A surface that mixes aromatic rings with charged side chains asks two things of a partner: to cover the rings, and to leave the neighboring charges paired or in water. One such site lay on phosphoribosylglycinamide formyltransferase from Actinomycetota, the target of a helical minibinder of 82 residues. Every verdict on binding here was a prediction drawn from a modeled interface, with structures and outcomes alike computed rather than measured.

Target sequence: MAFTAKQRASMLDTMRAIALALPEATEELTWGEHINFRVRKKIFCFPGDGDELTVKADPEERVALLGDPRVSPAPYLARGGWVRVQLTSPVDWDEVRELIHTSYRLIAPKKLAAQVE

Starting binder: PTLEELVKELEQDVKEHLLDNYERSKKYGYKLLSLEEGIENILEVLVDDEEERKELYKILKERFERKGVKGNSEEMIKKLRQ

Structure prediction before any mutation:
Amino acid sequence: MAFTAKQRASMLDTMRAIALALPEATEELTWGEHINFRVRKKIFCFPGDGDELTVKADPEERVALLGDPRVSPAPYLARGGWVRVQLTSPVDWDEVRELIHTSYRLIAPKKLAAQVE
Amino acid sequence: PTLEELVKELEQDVKEHLLDNYERSKKYGYKLLSLEEGIENILEVLVDDEEERKELYKILKERFERKGVKGNSEEMIKKLRQ
Repeated sequence: MAFTAKQRASMLDTMRAIALALPEATEELTWGEHINFRVRKKIFCFPGDGDELTVKADPEERVALLGDPRVSPAPYLARGGWVRVQLTSPVDWDEVRELIHTSYRLIAPKKLAAQVE
Repeated sequence: PTLEELVKELEQDVKEHLLDNYERSKKYGYKLLSLEEGIENILEVLVDDEEERKELYKILKERFERKGVKGNSEEMIKKLRQ
């Protein structure tokens, strides 16, 4: 049931492809060795080791998301509306893309957010 | 929330972040985050306004330092747990 290291590396690369396709998105290694994706210096996604995803949730969708047993309030970031989503096999990459895009739209300047979806 | 309530909540978030980083440091041998880095990390994610971040940074740093929390050592972690 757990993903192998090779699987997690491939999943991380898939999340990179999604996140870095977004306007002006960059990847950094900060926060004591955490990969994070940013737009205009603001973090919109922490992809973890590839088998989890931490993102800012749409306020109108957050309660419903937290009803999913794979989703929990993000440690020390929950006050900002961030959630942690555990990825399970088979991964729904459309769902992951939507979560990343939503977080991006909430964080990015409006001109950039308007270009997404 | 009042300013005092916000500051207390952010203080707890910073504490949890620094303690989590300490556990990762022990497990993987990475250097500890400093108090300042922990404050900056939490504020960059949870507080959008730059001027508000600057003001909150000063407040949080003073509060931690009054409790003896400073630097990036095991002594700092001991103080955090108190």

The binder's first helix lay along target Tyr76 and offered Glu9 and Asp13 to target Arg79. Its second helix covered target Trp31, Leu77 and Trp82 and paired Glu44 with target Arg38. Each round was built on, and compared with, the best design so far, called the reference.

The first round combined E16F, H17M, V45L and L46S, and the binder was predicted to bind worse. Binder Phe16 kept to target Tyr76, and Leu45 reached target Ile43 and Phe46. However, neither Met17 nor Leu45 held target Trp31, and Ser46 only grazed target Leu77. Uncovering these nonpolar groups may have outweighed the gains.

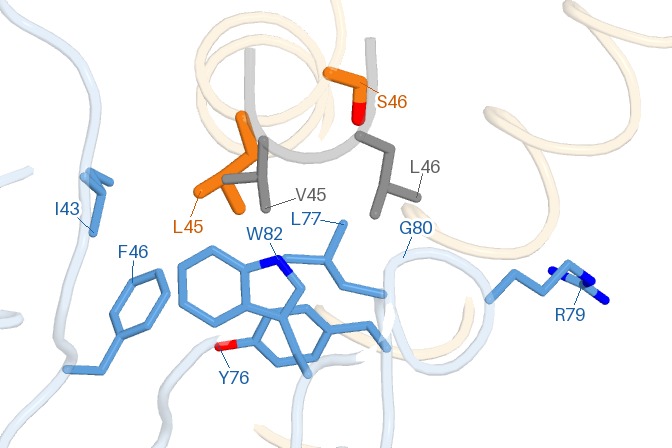
V45L and L46S near target Ile43, Phe46, Leu77 and Trp82, with old side chains gray, new ones orange and target residues blue. Each close-up shows one of several predicted models, with close polar atoms joined by dashes; only those that persist from model to model count as bonds in the text.

In the second round, N21Q, R24S, L33N and E44D were predicted to weaken binding. Binder Gln21 gained a hydrogen bond to the backbone of target Trp31, but Ser24 lost target His34. The shorter Asp44 kept the salt bridge to target Arg38 while giving up its hydrogen bond to Trp31. Either loss could have contributed.

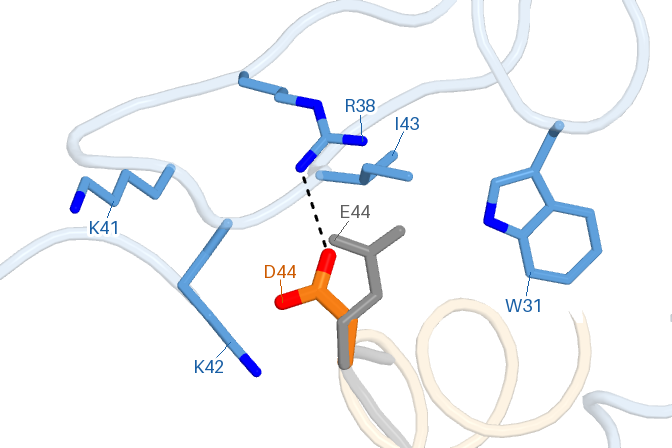
E44D beside target Trp31, Arg38 and Lys42.

D13A, according to the model, likely had no effect on binding. Alanine still rested against target Tyr76 but could not pair with Arg79. That salt bridge apparently added little, as is common when water competes for both charges.

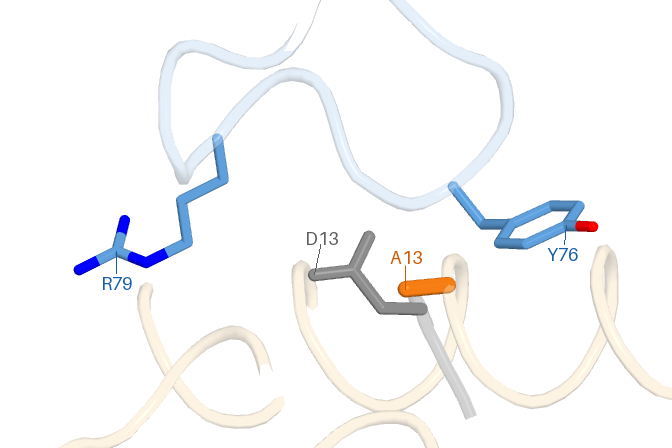
D13A beside target Tyr76 and Arg79.

With D13S, the binder was expected to bind equally well. Serine stayed against target Tyr76 and exchanged the salt bridge for a hydrogen bond to the tyrosine's backbone, again suggesting that the charge was dispensable. The starting design remained the reference.

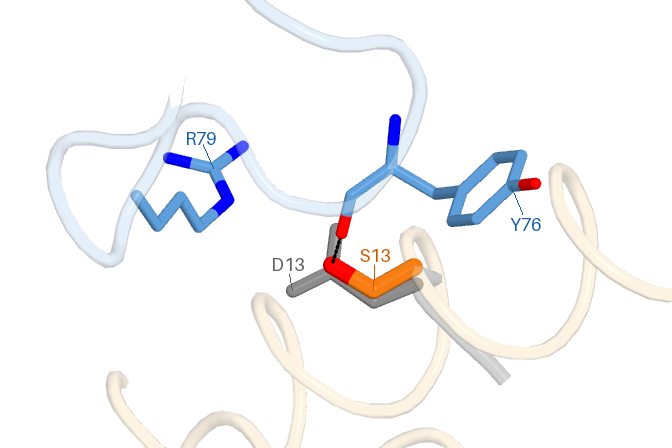
D13S with target Tyr76 and Arg79.

Round five joined R24N, Y30R, L33P and I42V, which were predicted to weaken binding greatly. In the reference, binder Arg24, Tyr30 and Ile42 had touched target His34, Glu33 and Tyr76, respectively. The variant could not be placed reliably, so no new contacts were available to explain the loss.

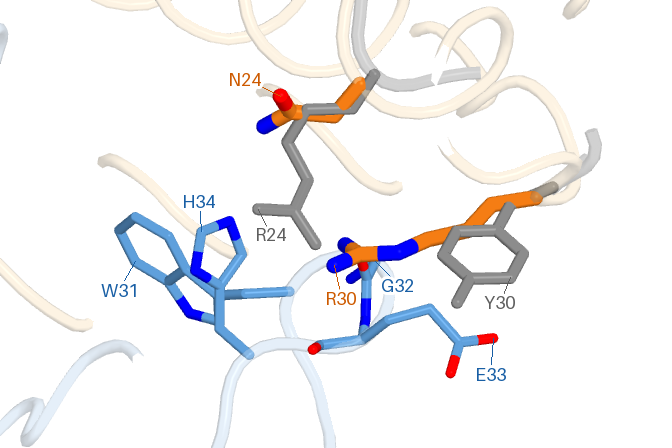
Y30R and R24N near target Glu33 and His34, with the variant laid onto the reference pose.

The model indicated that E44P likely diminished binding. Binder Glu44 had made a hydrogen bond to target Trp31 and a salt bridge to Arg38, whereas proline made no lasting contact. Lacking an amide hydrogen, it may also have disturbed the second helix.

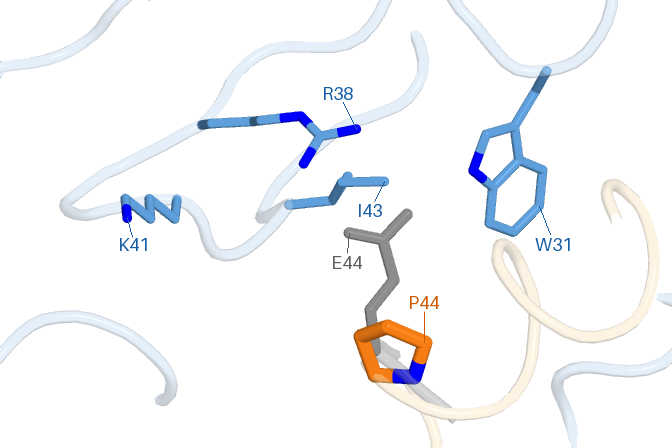
E44P near target Trp31 and Arg38.

With P1Q and S73N, in round seven, the binder was predicted to bind better. Both positions lay in binder loops, without steady target contact before or after, so the contacts did not explain the gain. Both substitutions were carried forward in a new reference.

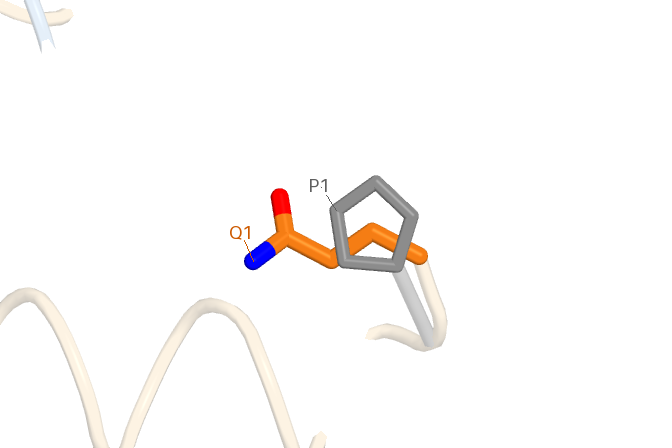
P1Q, with no target residue close enough to be drawn.

D13E, made alone, was predicted to weaken binding sharply. The longer acid kept target Tyr76 but traded the Arg79 salt bridge for contact with Leu77 and hydrogen bonds to the target backbone from Leu77 to Arg79. Binder Glu9 meanwhile lost its packing and backbone hydrogen bond with Arg79, which bonded to binder Gln1. Binder Arg24 paired with target Glu52 but approached the like charge of target Arg84. The rearrangement seemed to cost more than its new bonds returned.

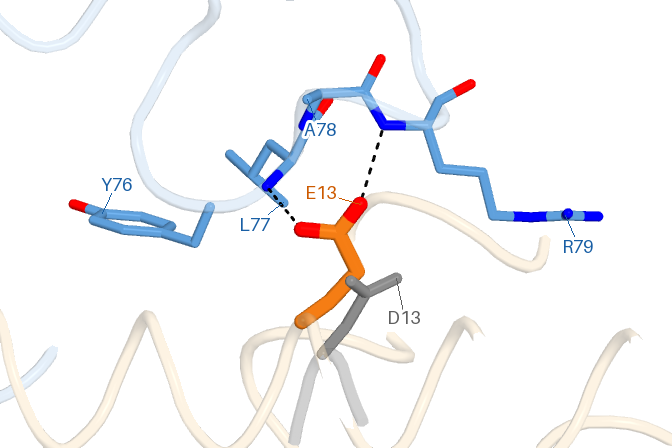
D13E beside target Tyr76, Leu77, Ala78 and Arg79.

Round nine paired E9K with I42V and, by the model's account, likely diminished binding greatly. Binder Lys9 kept the old contacts with target Arg79 but set one positive charge beside another. Binder Val42, a carbon smaller than isoleucine, no longer reached target Trp31 or Tyr76. Repulsion and lost packing were both plausible causes, and new salt bridges elsewhere did not compensate.

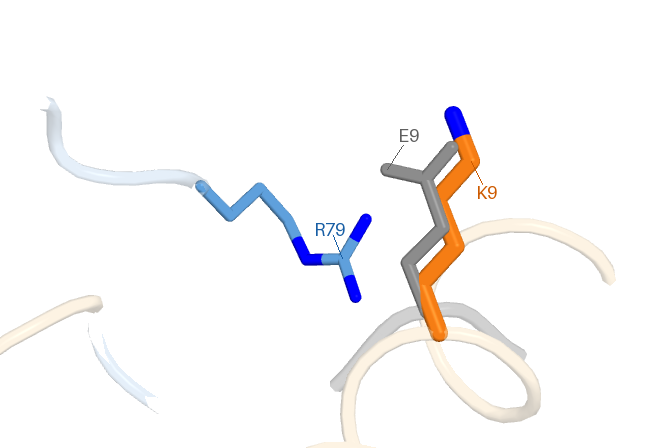
E9K beside target Arg79.

Given D13L and Y30R, the binder was expected to bind far worse. Binder Asp13 had met target Tyr76 and Arg79, and the binder's loop residue Tyr30 had lain against target Glu33. No dependable arrangement emerged for the variant. This echoed round five, which also contained Y30R, although that substitution was never isolated.

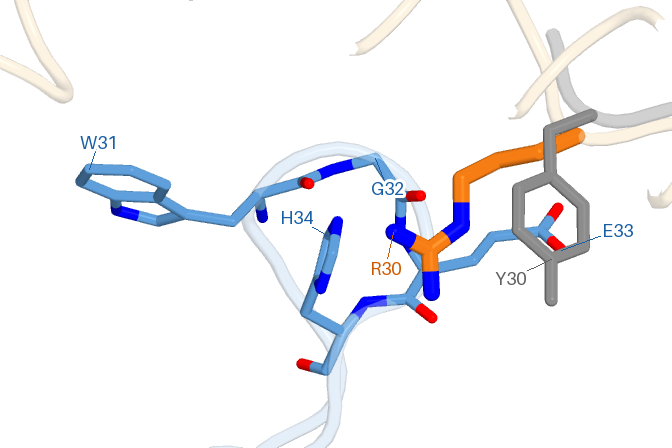
Y30R near target Glu33 and His34, with the variant laid onto the reference pose.

In round eleven, R24Y, L33H, N41V and L46F were predicted to weaken binding severely. The original binder residues had rested on target His34, Gly32, Trp31 and Leu77, respectively. Reshaping all of them may have spoiled the fit, but the modeled complex was too uncertain to show how.

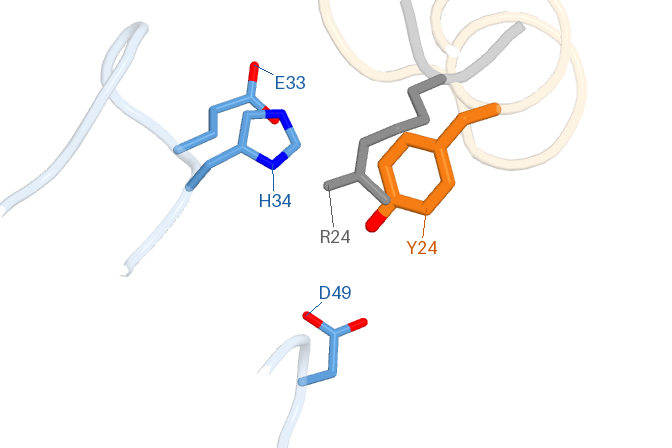
R24Y near target Glu33, His34 and Asp49.

The model suggested that N21H, R24Y, L33Q and N41L together likely diminished binding. The binder shifted, bringing its His21 and Leu41 against target His34, its Tyr24 to target Asp49, and its Gln33 to the backbone of target Trp31. In exchange, binder His17 and Val45 left Trp31, and binder Asp20 lost its hydrogen bond to target Tyr76. The original hold on these two rings appeared to be worth more than the new contacts.

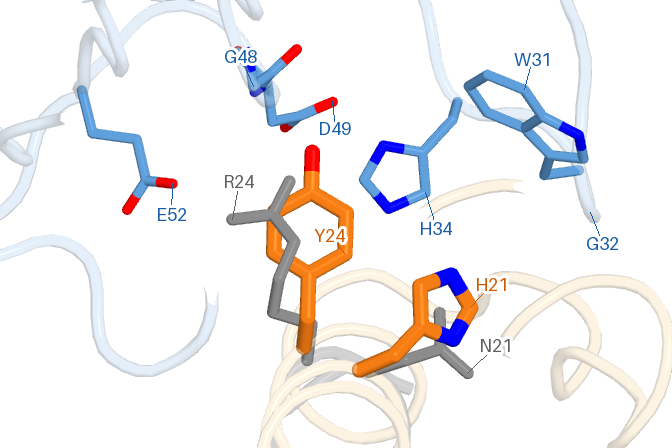
R24Y and N21H near target His34 and Asp49, with the old binder laid onto the new pose.

With Q12E, the binder was predicted to bind about as well as the reference. Neither side chain at this first-helix position engaged the target steadily. Binder Glu9 lost its backbone hydrogen bond to target Arg79, apparently at little cost.

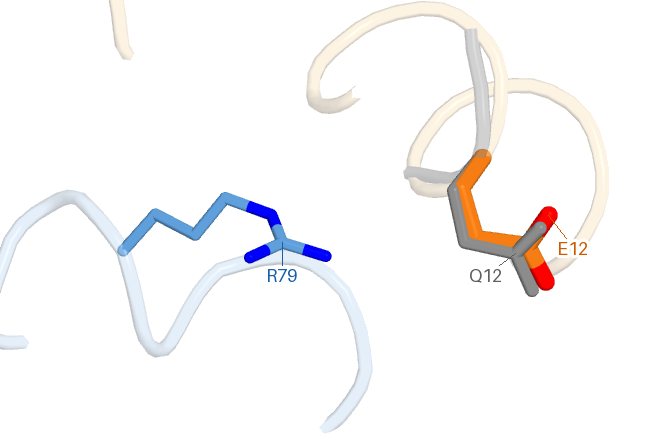
Q12E near target Arg79.

Round fourteen brought E9D, D13E, N21T and N41Y, which were computed to weaken binding greatly. The binder's two acids had faced target Arg79, and its Asn41 had lain against target Trp31. A bulky tyrosine might have crowded that ring, but without a credible placement of the variant this remained conjecture.

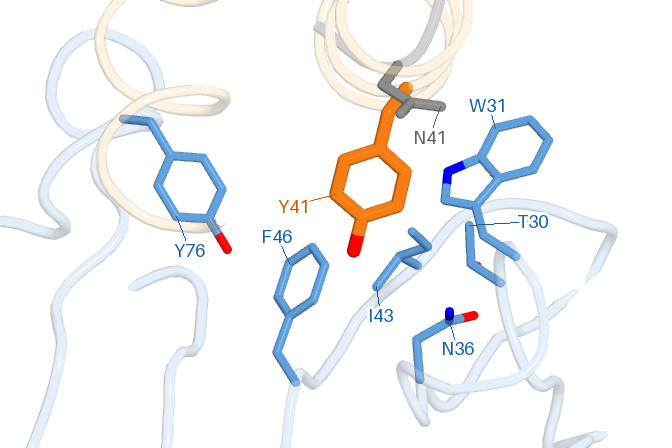
N41Y among target Trp31, Ile43, Phe46 and Tyr76.

H17F, according to the model, likely enhanced binding by a wide margin. Like histidine, phenylalanine reached from the first helix to both target Trp31 and Tyr76. Its slightly larger ring has no polar nitrogens to strip of water, which probably suited it to these aromatic neighbors. The gain came despite the loss of binder Glu9's backbone hydrogen bond to target Arg79, and H17F joined the reference.

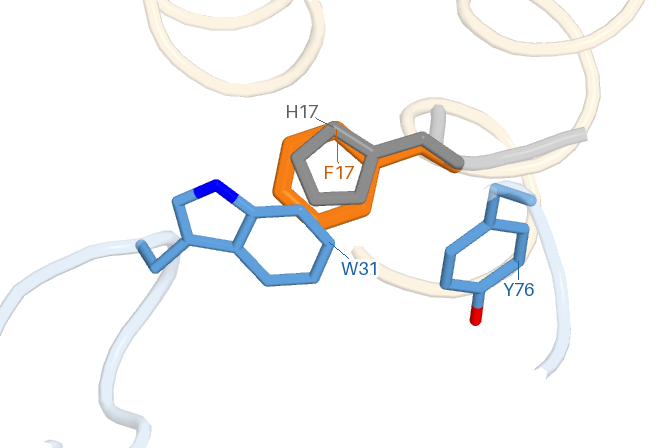
H17F with target Trp31 and Tyr76.

With E74D, the binder was expected to bind equally well. This fourth-helix position made no persistent target contact with either acid, and the substitution was not kept.

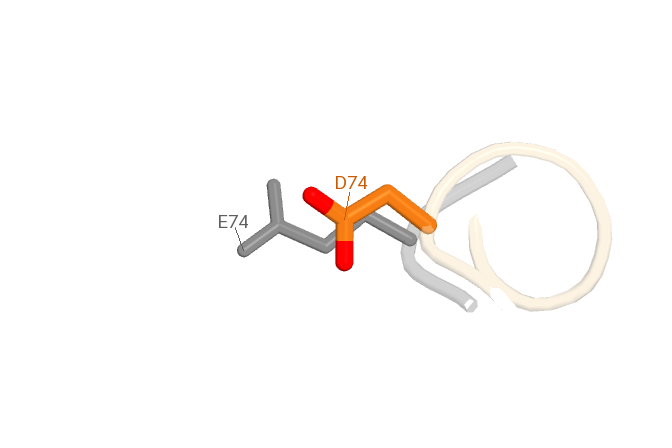
E74D, with no target residue close enough to be drawn.

In round seventeen, D13E, S25A, Y28N and K58E were predicted to strengthen binding. Binder Glu13 lay against target Tyr76, as Asp13 had, and the other three positions stayed out of steady contact. Binder Arg24 gained packing against target Glu33 and a hydrogen bond to the backbone of target Gly32, which may have helped. D13E alone had been strongly disfavored, so its effect presumably depended on its companions or on the newer reference, where Phe17 was present and Asp13 already lacked its salt bridge. All four substitutions were carried forward, with none individually credited.

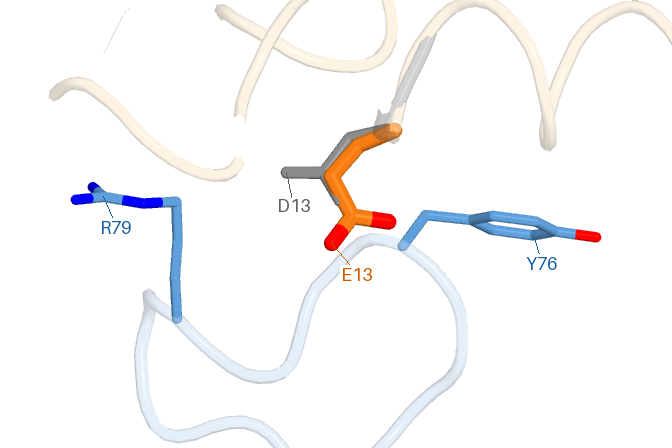
D13E beside target Tyr76 and Arg79.

The model indicated that E44Q likely diminished binding greatly. Binder Glu44 had leaned on target Trp31 and paired with Arg38; with glutamine, no trustworthy complex was obtained. Because the amide has nearly the shape of the acid, the missing charge was the probable cause.

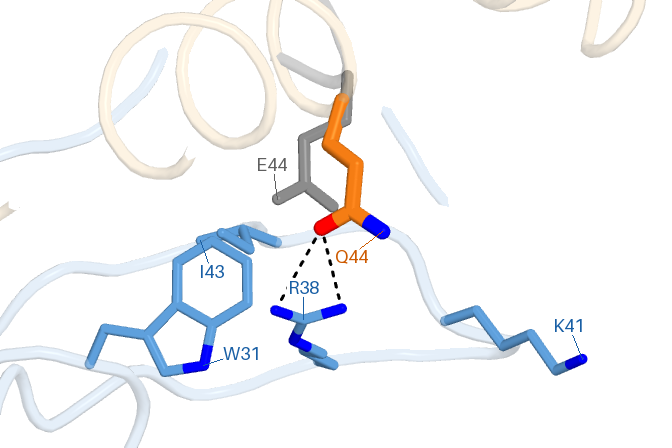
E44Q near target Trp31 and Arg38.

The best design was therefore that of round seventeen, carrying P1Q, D13E, H17F, S25A, Y28N, K58E and S73N. Its interface was modeled with confidence, and it was predicted to bind far better than the start.

Final binder: QTLEELVKELEQEVKEFLLDNYERAKKNGYKLLSLEEGIENILEVLVDDEEERKELYEILKERFERKGVKGNNEEMIKKLRQ

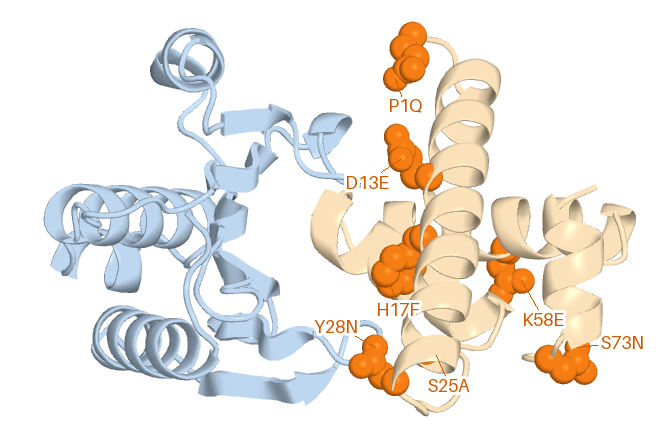
The final complex, with the target pale blue, the binder pale orange and side chains that differ from the start as orange spheres.

The predictions favored, above all, a binder that covered target Trp31 and Tyr76, with the clearest gain coming from a nonpolar aromatic ring at binder position 17. Around it, the binder's aliphatic Ile42, Val45 and Leu46 covered the patch extending to target Leu77 and Trp82, its Asp20 hydrogen-bonded to Tyr76, and its Arg24, Tyr30, Leu33 and Asn41 held the target from Trp31 to His34. Evidence for these supporting residues was weaker, since none was changed alone. Among the charges, the predictions favored glutamate at binder position 44 opposite target Arg38 and, less certainly, an acid at position 9 opposite target Arg79. Binder position 13 accepted small neutral residues, whereas glutamate there depended on context. The predictions disfavored neutralizing position 44, along with combinations that placed a positive charge beside Arg79, shortened Ile42, replaced Tyr30 with arginine, or gained outlying contacts at the expense of the two central rings.